Biochemist: Which surface of the target does this nanobody cover?

Structural biologist: The target is a DUF3006 family protein from Planococcaceae. The binder covers a helix with exposed hydrophobic side chains, plus neighbouring strands and loops rich in charged residues. All structures and binding effects here are computed, and none is measured.

Biochemist: The target sequence is: MRDTMTKYTIDRMEDGYYVLLDREDEEQEWLLPVTAVIGDVEEGDIVSVTVCETEENRTYELTRHEEERKAQEDYVRQLLEKLQKKNKKDV

The starting nanobody is: QVQLQESGGGLVQAGGSLRLSCVASGRIPSSSLMVWFRQAPGKERKFVAAIYNRREYYAESVKGRFTISRDNAKNTVHLQMNSLKPEDTAVYYCHSVSPLKGSEYWGKGTQVTVSS

The predicted pose of the binder on its target:
């Protein structure tokens, strides 16, 4: 069964917000104030978001999905290895 | 659709420097793989450098001389080329690959000519 929990990529930090991209539709941005985010995240992290709301405030707990990030990084590494091998063919 | 446009090429003497820029016309996610290639006359397009999630990758022939960088706010990728050699003469192309969707975009290229 596929994981049905929505996941986001931390695309950038801009004007005091994290900009999250929906991994199923990267045109959909979700802006989270940095001051309301719980979790130590960086650009390129794949996260899920838990909205924590009390009577007085709203915070966003970001959970990193490190295995999925590593899988994507491994895929990219494989692409780069192919490009580097192509360079050697023209010696 | 996204269009990539390179700039900053030109004629330079060996030992000199140039800084190439690649600007995208639409939003490219910061987790896209951005690549510089080059193509010398009569040769196949060759990998030069890439950047993915702040990790930099270089062809052996350019390590220590070229630096790739990315400015996600300006939707721009740069290639700083130092200690240029005549063998660096080529058309330099910017390329974008989405690891999620497999979308690929190519720039039209910018000519770099290094004279001895």
């Amino acid at each position: 069964m596929r994981d049905t929990m929505t996941k986001y990529t931390i695309d950038r930090m801009e004007d005091g917000y994290y900009v999250l991209l929906d991994r199923e539709d990267e045109e959909q941005e979700w802006l989270l104030p940095v001051t309301a985010v719980i979790g130590d995240v960086e650009e390129g992290d794949i996260v899920s978001v838990t909205v924590c709301e009390t009577e007085e405030n709203r915070t966003y707990e970001l959970t990193r999905h490190e295995e999925e990030r590593k899988a994507q990084e491994d895929y990219v590494r494989q692409l780069l290895e192919k490009l580097q091998k192509k360079n050697k063919k023209d010696v | 659709q996204v269009q990539l446009q390179e700039s900053g090429g030109g004629l330079v003497q060996a030992g000199g420097s140039l800084r190439l820029s690649c600007v995208a016309s639409g939003r490219i996610p910061s987790s896209s793989l951005m690549v510089w290639f080059r193509q010398a006359p009569g040769k196949e397009r060759k990998f030069v450098a890439a950047i993915y999630n702040r990790r930099e990758y270089y062809a052996e022939s350019v390590k220590g001389r070229f630096t790739i960088s990315r400015d996600n706010a300006k939707n721009t990728v740069h290639l700083q080329m130092n200690s240029l050699k005549p063998e660096d003469t080529a058309v330099y192309y910017c390329h974008s690959v989405s690891p999620l969707k497999g979308s690929e975009y190519w720039g039209k290229g910018t000519q770099v000519t290094v004279s001895s």

Numbering runs sequentially along each chain. The first mutant is N53→Y/R55→D, in the binder's CDR2.

Structural biologist: N53 grazes target G44 and R69, and R55 grazes target E73. Predicted affinity is about the same, so the starting design stays. Y53 rests against target D11 and G44, but binder L33 and Y52 each lose a helix contact, perhaps offsetting that gain.

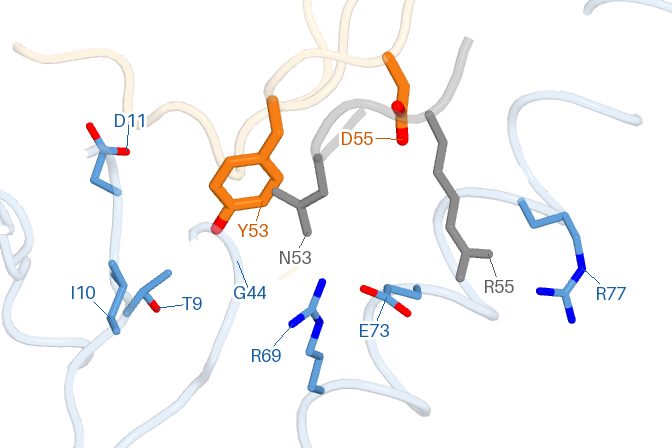
N53→Y/R55→D near target D11, G44 and E73, with old side chains gray, new ones orange and target residues blue. Here and below, any dashes link polar atoms that lie close in one sampled model; the discussion ignores those that don't recur across predictions.

Biochemist: What about S31→Q/N53→L/L100→N?

Structural biologist: S31 in CDR1 brushes target T9, D11 and Q72, N53 grazes G44 and R69, and L100 in CDR3 lies against R23 and E26. The modelled interface improves, making this the best design so far. Q31 hydrogen-bonds to target T9 and Q72, L53 packs against G44, and N100 hydrogen-bonds to R23 and E26. Amides, which both donate and accept hydrogen bonds, probably suit this polar patch, though the swaps share the credit.

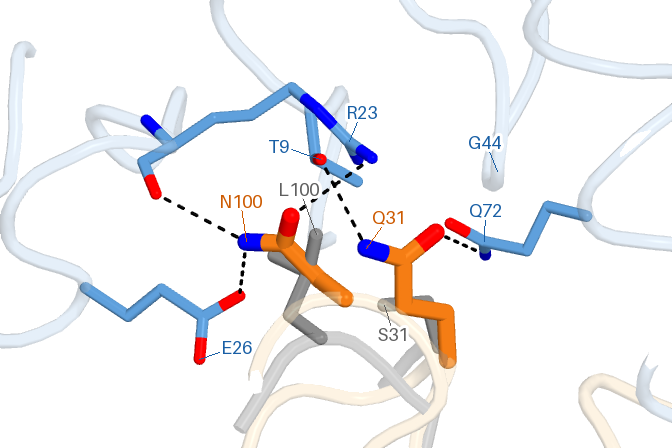
S31→Q/L100→N with target T9, R23, E26 and Q72.

Biochemist: Building on that, L53→I/V97→L?

Structural biologist: L53 sits on target G44, and V97 in CDR3 on target L79. Predicted affinity falls. Neither replacement keeps that packing, and binder Q31 loses its bonds to target T9 and Q72. Shape may matter here beyond hydrophobicity.

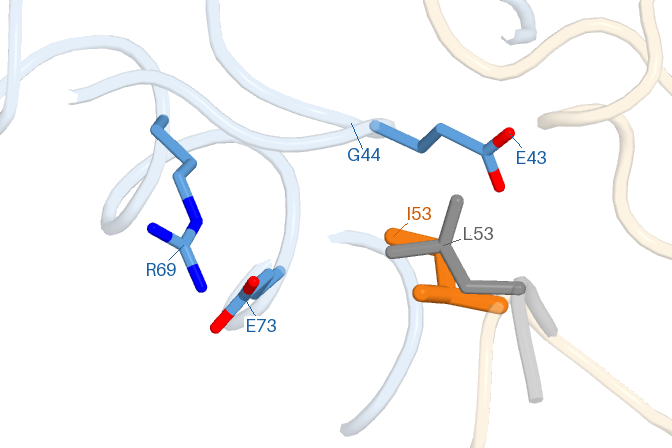
L53→I near target G44 and E73.

Biochemist: And S98→N/S103→A, in CDR3?

Structural biologist: S98 only skims target E26, and S103 has no stable partner. The modelled interaction gets stronger, and both swaps carry forward. N98 hydrogen-bonds to E26 while A103 stays out of contact, so the asparagine's longer reach is the likelier cause.

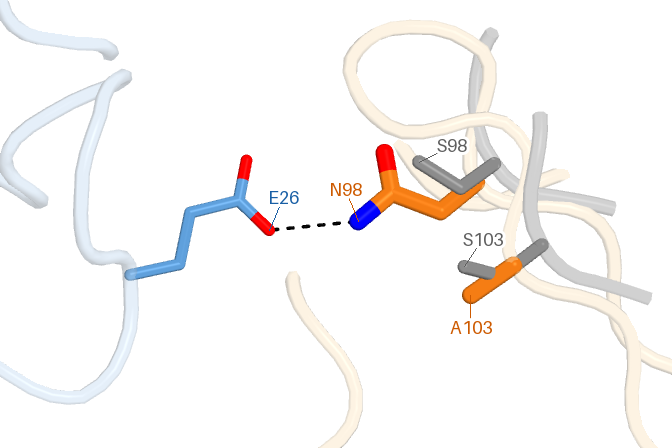
S98→N/S103→A with target E26.

Biochemist: How does S32→N/K101→T do?

Structural biologist: S32 makes no lasting contact, while K101 bonds to the backbone of target R23 and leans on E24. Predicted affinity rises, and this becomes the best design so far. N32 has no partner either, T101 merely grazes target E26, and binder R27 settles against target R12. The contacts don't readily explain the gain.

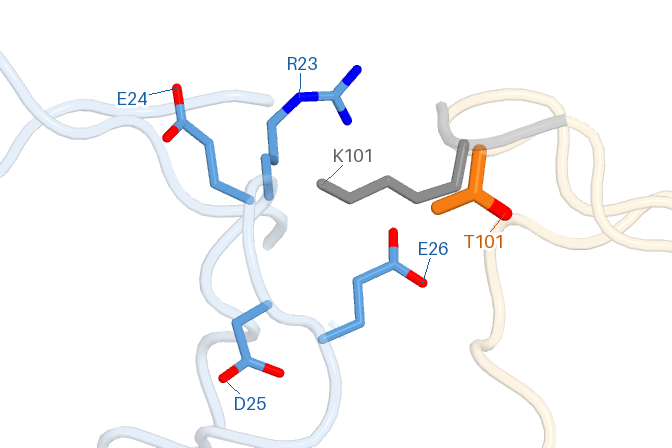
K101→T beside target R23, E24 and E26.

Biochemist: Next comes R27→Y/T101→M.

Structural biologist: R27 in CDR1 lies against target R12, a like charge, and T101 brushes target E26. The score is essentially unchanged, so neither swap is kept. Y27 hydrogen-bonds to target D11 and R12, and M101 packs against E26, yet these contacts bring no net predicted benefit.

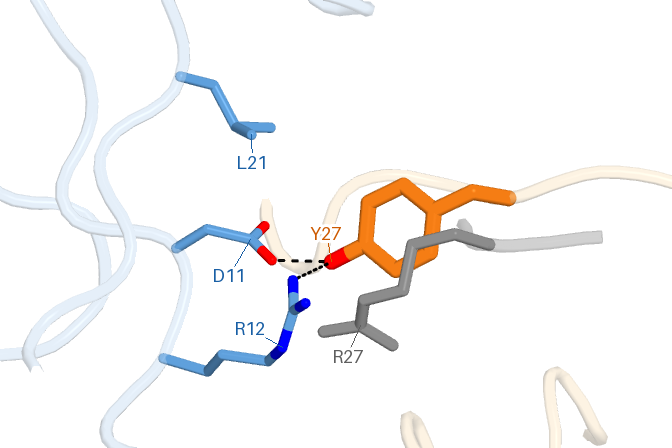
R27→Y with target D11 and R12.

Biochemist: What happens with R55→S/N100→R?

Structural biologist: R55 has no steady partner, whereas N100 hydrogen-bonds to target E26 and to both the side chain and backbone of R23. Predicted affinity is far lower. R100 keeps the backbone bond and forms a salt bridge with E26, but loses the bond to R23's side chain. Placing a positive charge beside that arginine may be costly.

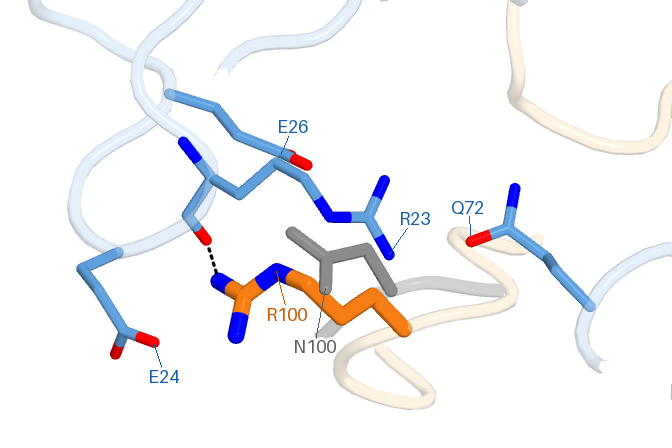
N100→R with target R23 and E26.

Biochemist: And L53→H/N100→V/A103→T?

Structural biologist: L53 covers target G44, N100 links R23 and E26, and A103 is out of contact. This mutant is inferior by the score. H53 gains hydrogen bonds to target D11 and E43, but binder S30 loses bonds to D11, and valine's side chain cannot form any. Those losses plausibly outweigh the gain.

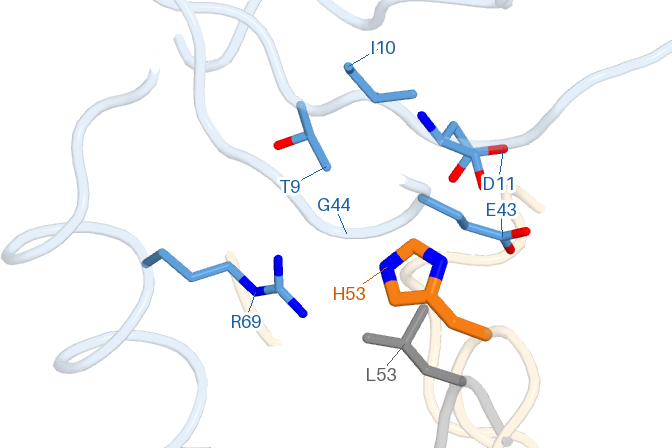
L53→H among target D11, E43 and G44.

Biochemist: What of P29→G/L33→P/N100→D?

Structural biologist: P29 rests on target L21, L33 on helix residues V76, L79 and L80, and N100 on R23. The modelled interface deteriorates sharply. D100 forms a salt bridge with target R23 but no longer bonds to E26. G29 gives up target L21 and P33 gives up L79, so lost hydrophobic packing could contribute too.

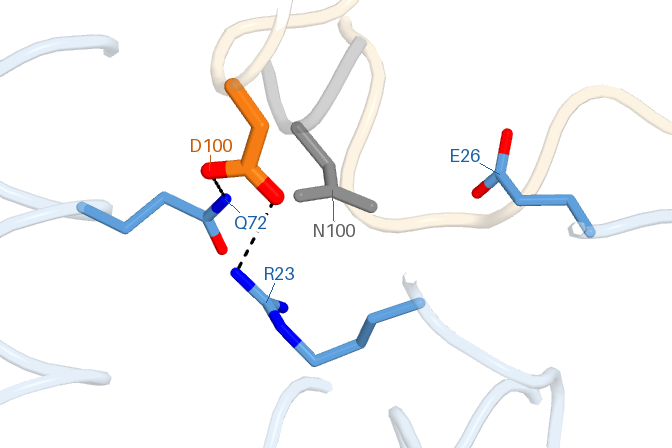
N100→D with target R23 and E26.

Biochemist: Suppose the mutant is R54→K/R55→S/N100→R.

Structural biologist: R54 skims target E43, R55 has no partner, and N100 bonds to R23 and E26. Predicted affinity drops steeply. K54 and S55 make no stable contact, and R100 again pairs with target E26. Suspicion falls on that arginine, although it never appears without R55→S.

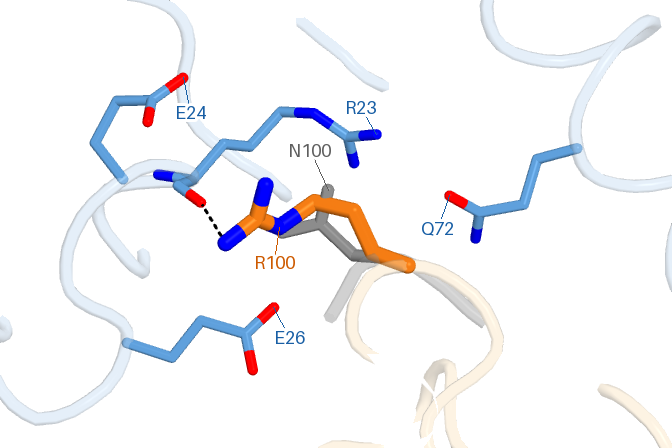
N100→R beside target R23, E24 and E26.

Biochemist: How about P29→V/Y57→R?

Structural biologist: P29 contacts target L21, and Y57 in CDR2 contacts target L80. The modelled interaction gets much weaker. The binder shifts position, V29 leaves L21, and binder S30 loses hydrogen bonds to target D11. R57 still reaches L80. Proline's rigidity may be what holds CDR1 in place.

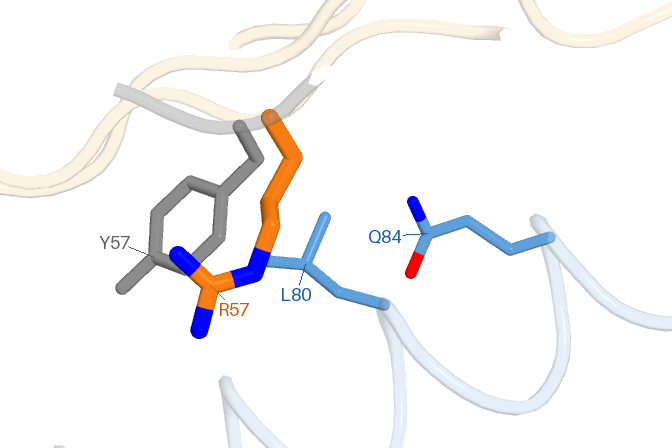
Y57→R near target L80 and Q84.

Biochemist: Then Y57→M/P99→I?

Structural biologist: Y57 lies on target L80, and P99 in CDR3 nestles against Q72, Y75 and V76. Predicted affinity is lower. Both replacements keep those partners, though binder L33 loses target V76. The contacts explain little, but proline may help shape the loop.

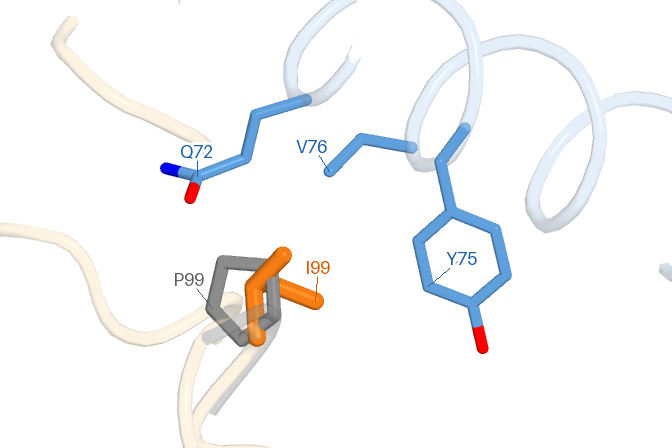
P99→I against target Q72, Y75 and V76.

Biochemist: What does Q31→E/N100→Y give?

Structural biologist: Q31 now touches target T9 and hydrogen-bonds to R23, E26 and Q72, while N100 also bonds to R23 and E26. The modelled interface deteriorates. E31 forms a salt bridge with target R23 but sits near the negative E26, and Y100 only packs against R23. Neutral amides seem better at serving both charges.

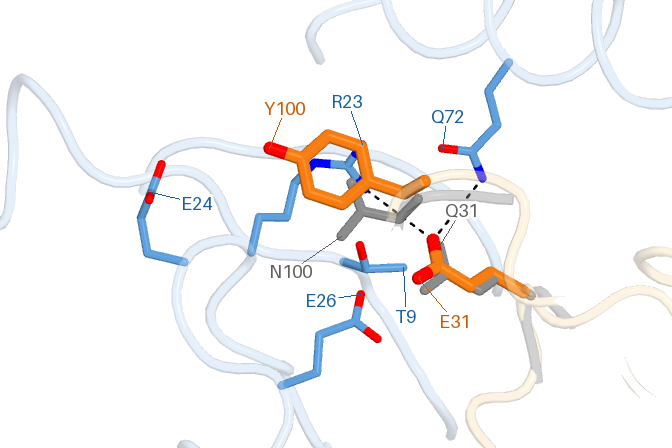
Q31→E/N100→Y with target R23, E26 and Q72.

Biochemist: And R27→Y/Y52→L?

Structural biologist: R27 leans on target R12, while Y52 in CDR2 hydrogen-bonds to target Q72 and packs against E73 and V76. By the score, this one is far inferior. Y27 bonds to target D11, and L52 retains only V76. Since R27→Y was tolerated in an earlier pair, losing Y52 is the likelier cause.

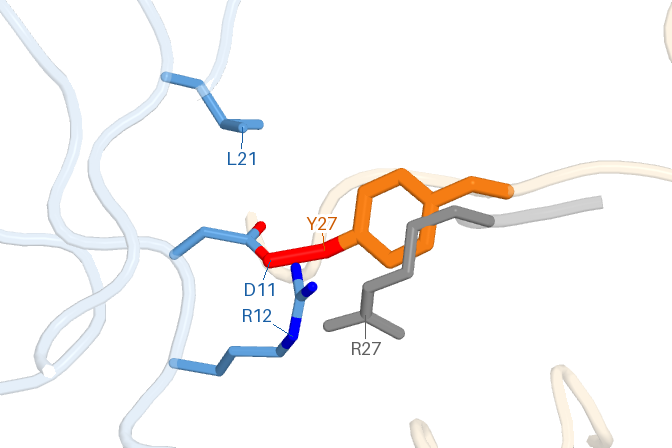
R27→Y near target D11, R12 and L21.

Biochemist: What about Y52→Q/N100→W?

Structural biologist: Y52 spans target Q72, E73 and V76, and N100 ties R23 to E26. Predicted affinity falls. Q52, though polar, keeps only V76, suggesting that tyrosine's ring and reach matter. W100 holds target R23's backbone but loses the bonds to both charged side chains.

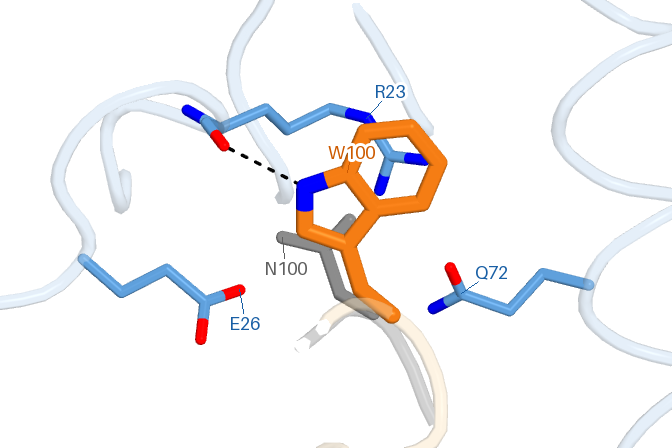
N100→W with target R23 and E26.

Biochemist: How does Q31→V/Y52→I/P99→K fare?

Structural biologist: Q31 bonds to target R23, E26 and Q72, and both Y52 and P99 meet the helix around Q72 and V76. Predicted affinity is much lower. K99 adds a hydrogen bond to Q72, but V31 loses all three of glutamine's bonds and I52 keeps only V76. One new bond apparently cannot replace that network.

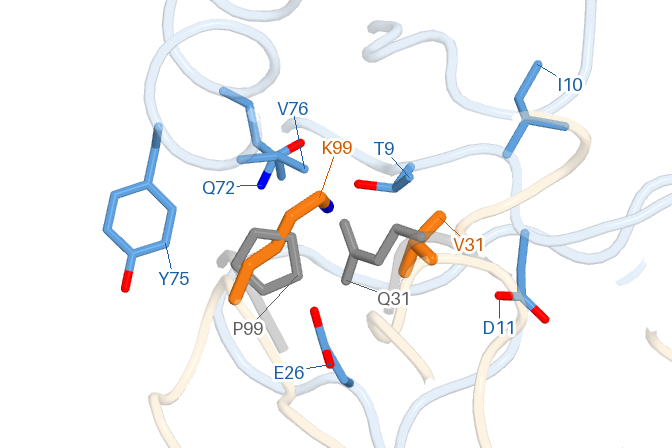
Q31→V/P99→K with target T9, D11, Q72, Y75 and V76.

Biochemist: And Y57→V/Y58→N/V97→A?

Structural biologist: Y57 packs against target L80, Y58's backbone bonds to Q84, and V97 now just brushes L79. The modelled interaction holds about level, and the swaps are not kept. All three contacts fade while binder T101 gains packing on target E26, so these positions may be peripheral.

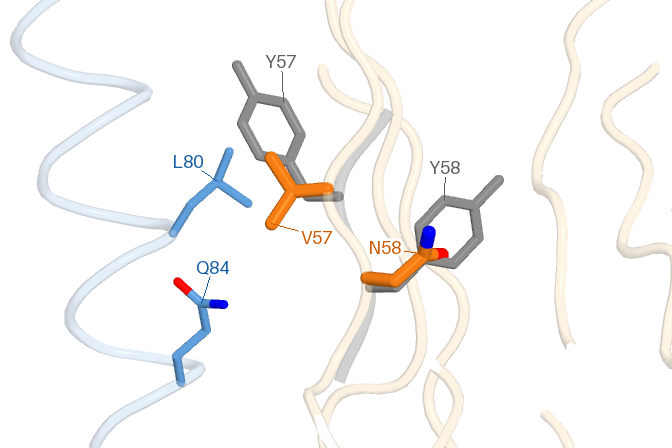
Y57→V/Y58→N near target L80 and Q84.

Biochemist: Which design is best overall?

Structural biologist: The one carrying S31→Q/S32→N/N53→L/S98→N/L100→N/K101→T/S103→A. Its predicted affinity is far higher than the starting design's, and its interface is modelled with confidence.

Its sequence is: QVQLQESGGGLVQAGGSLRLSCVASGRIPSQNLMVWFRQAPGKERKFVAAIYLRREYYAESVKGRFTISRDNAKNTVHLQMNSLKPEDTAVYYCHSVNPNTGAEYWGKGTQVTVSS

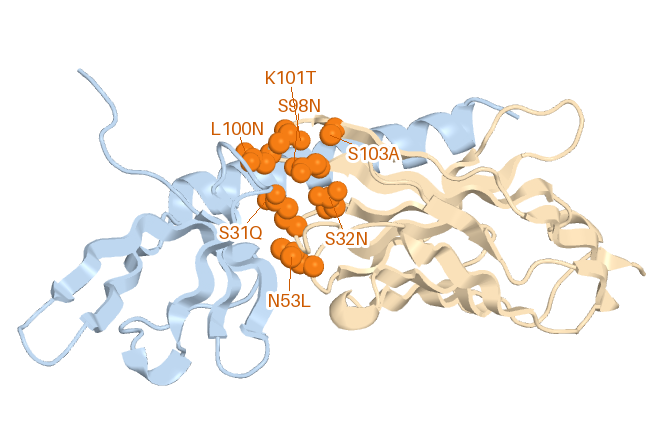
The final complex, with the target pale blue, the binder pale orange and side chains that differ from the start as orange spheres.

Biochemist: So what does this target want from a binder?

Structural biologist: The predictions favor neutral amides at binder positions 31, 98 and 100, hydrogen-bonding around target R23 and E26. Along the helix, they favor Y52 reaching target Q72, P99 against Y75, and hydrophobic L33 over V76, L79 and L80. Framework F37 and F47, never varied, cover target L83. Binder P29 on target L21, S30 on D11 and L53 on G44 complete the interface.

Most swaps came in groups, so individual blame is uncertain. Still, the predictions argue against charged, bulky or hydrophobic residues at binder position 100, against replacing Q31, Y52 or either proline, and against trading the hydrogen-bond network around target R23 and E26 for a single salt bridge.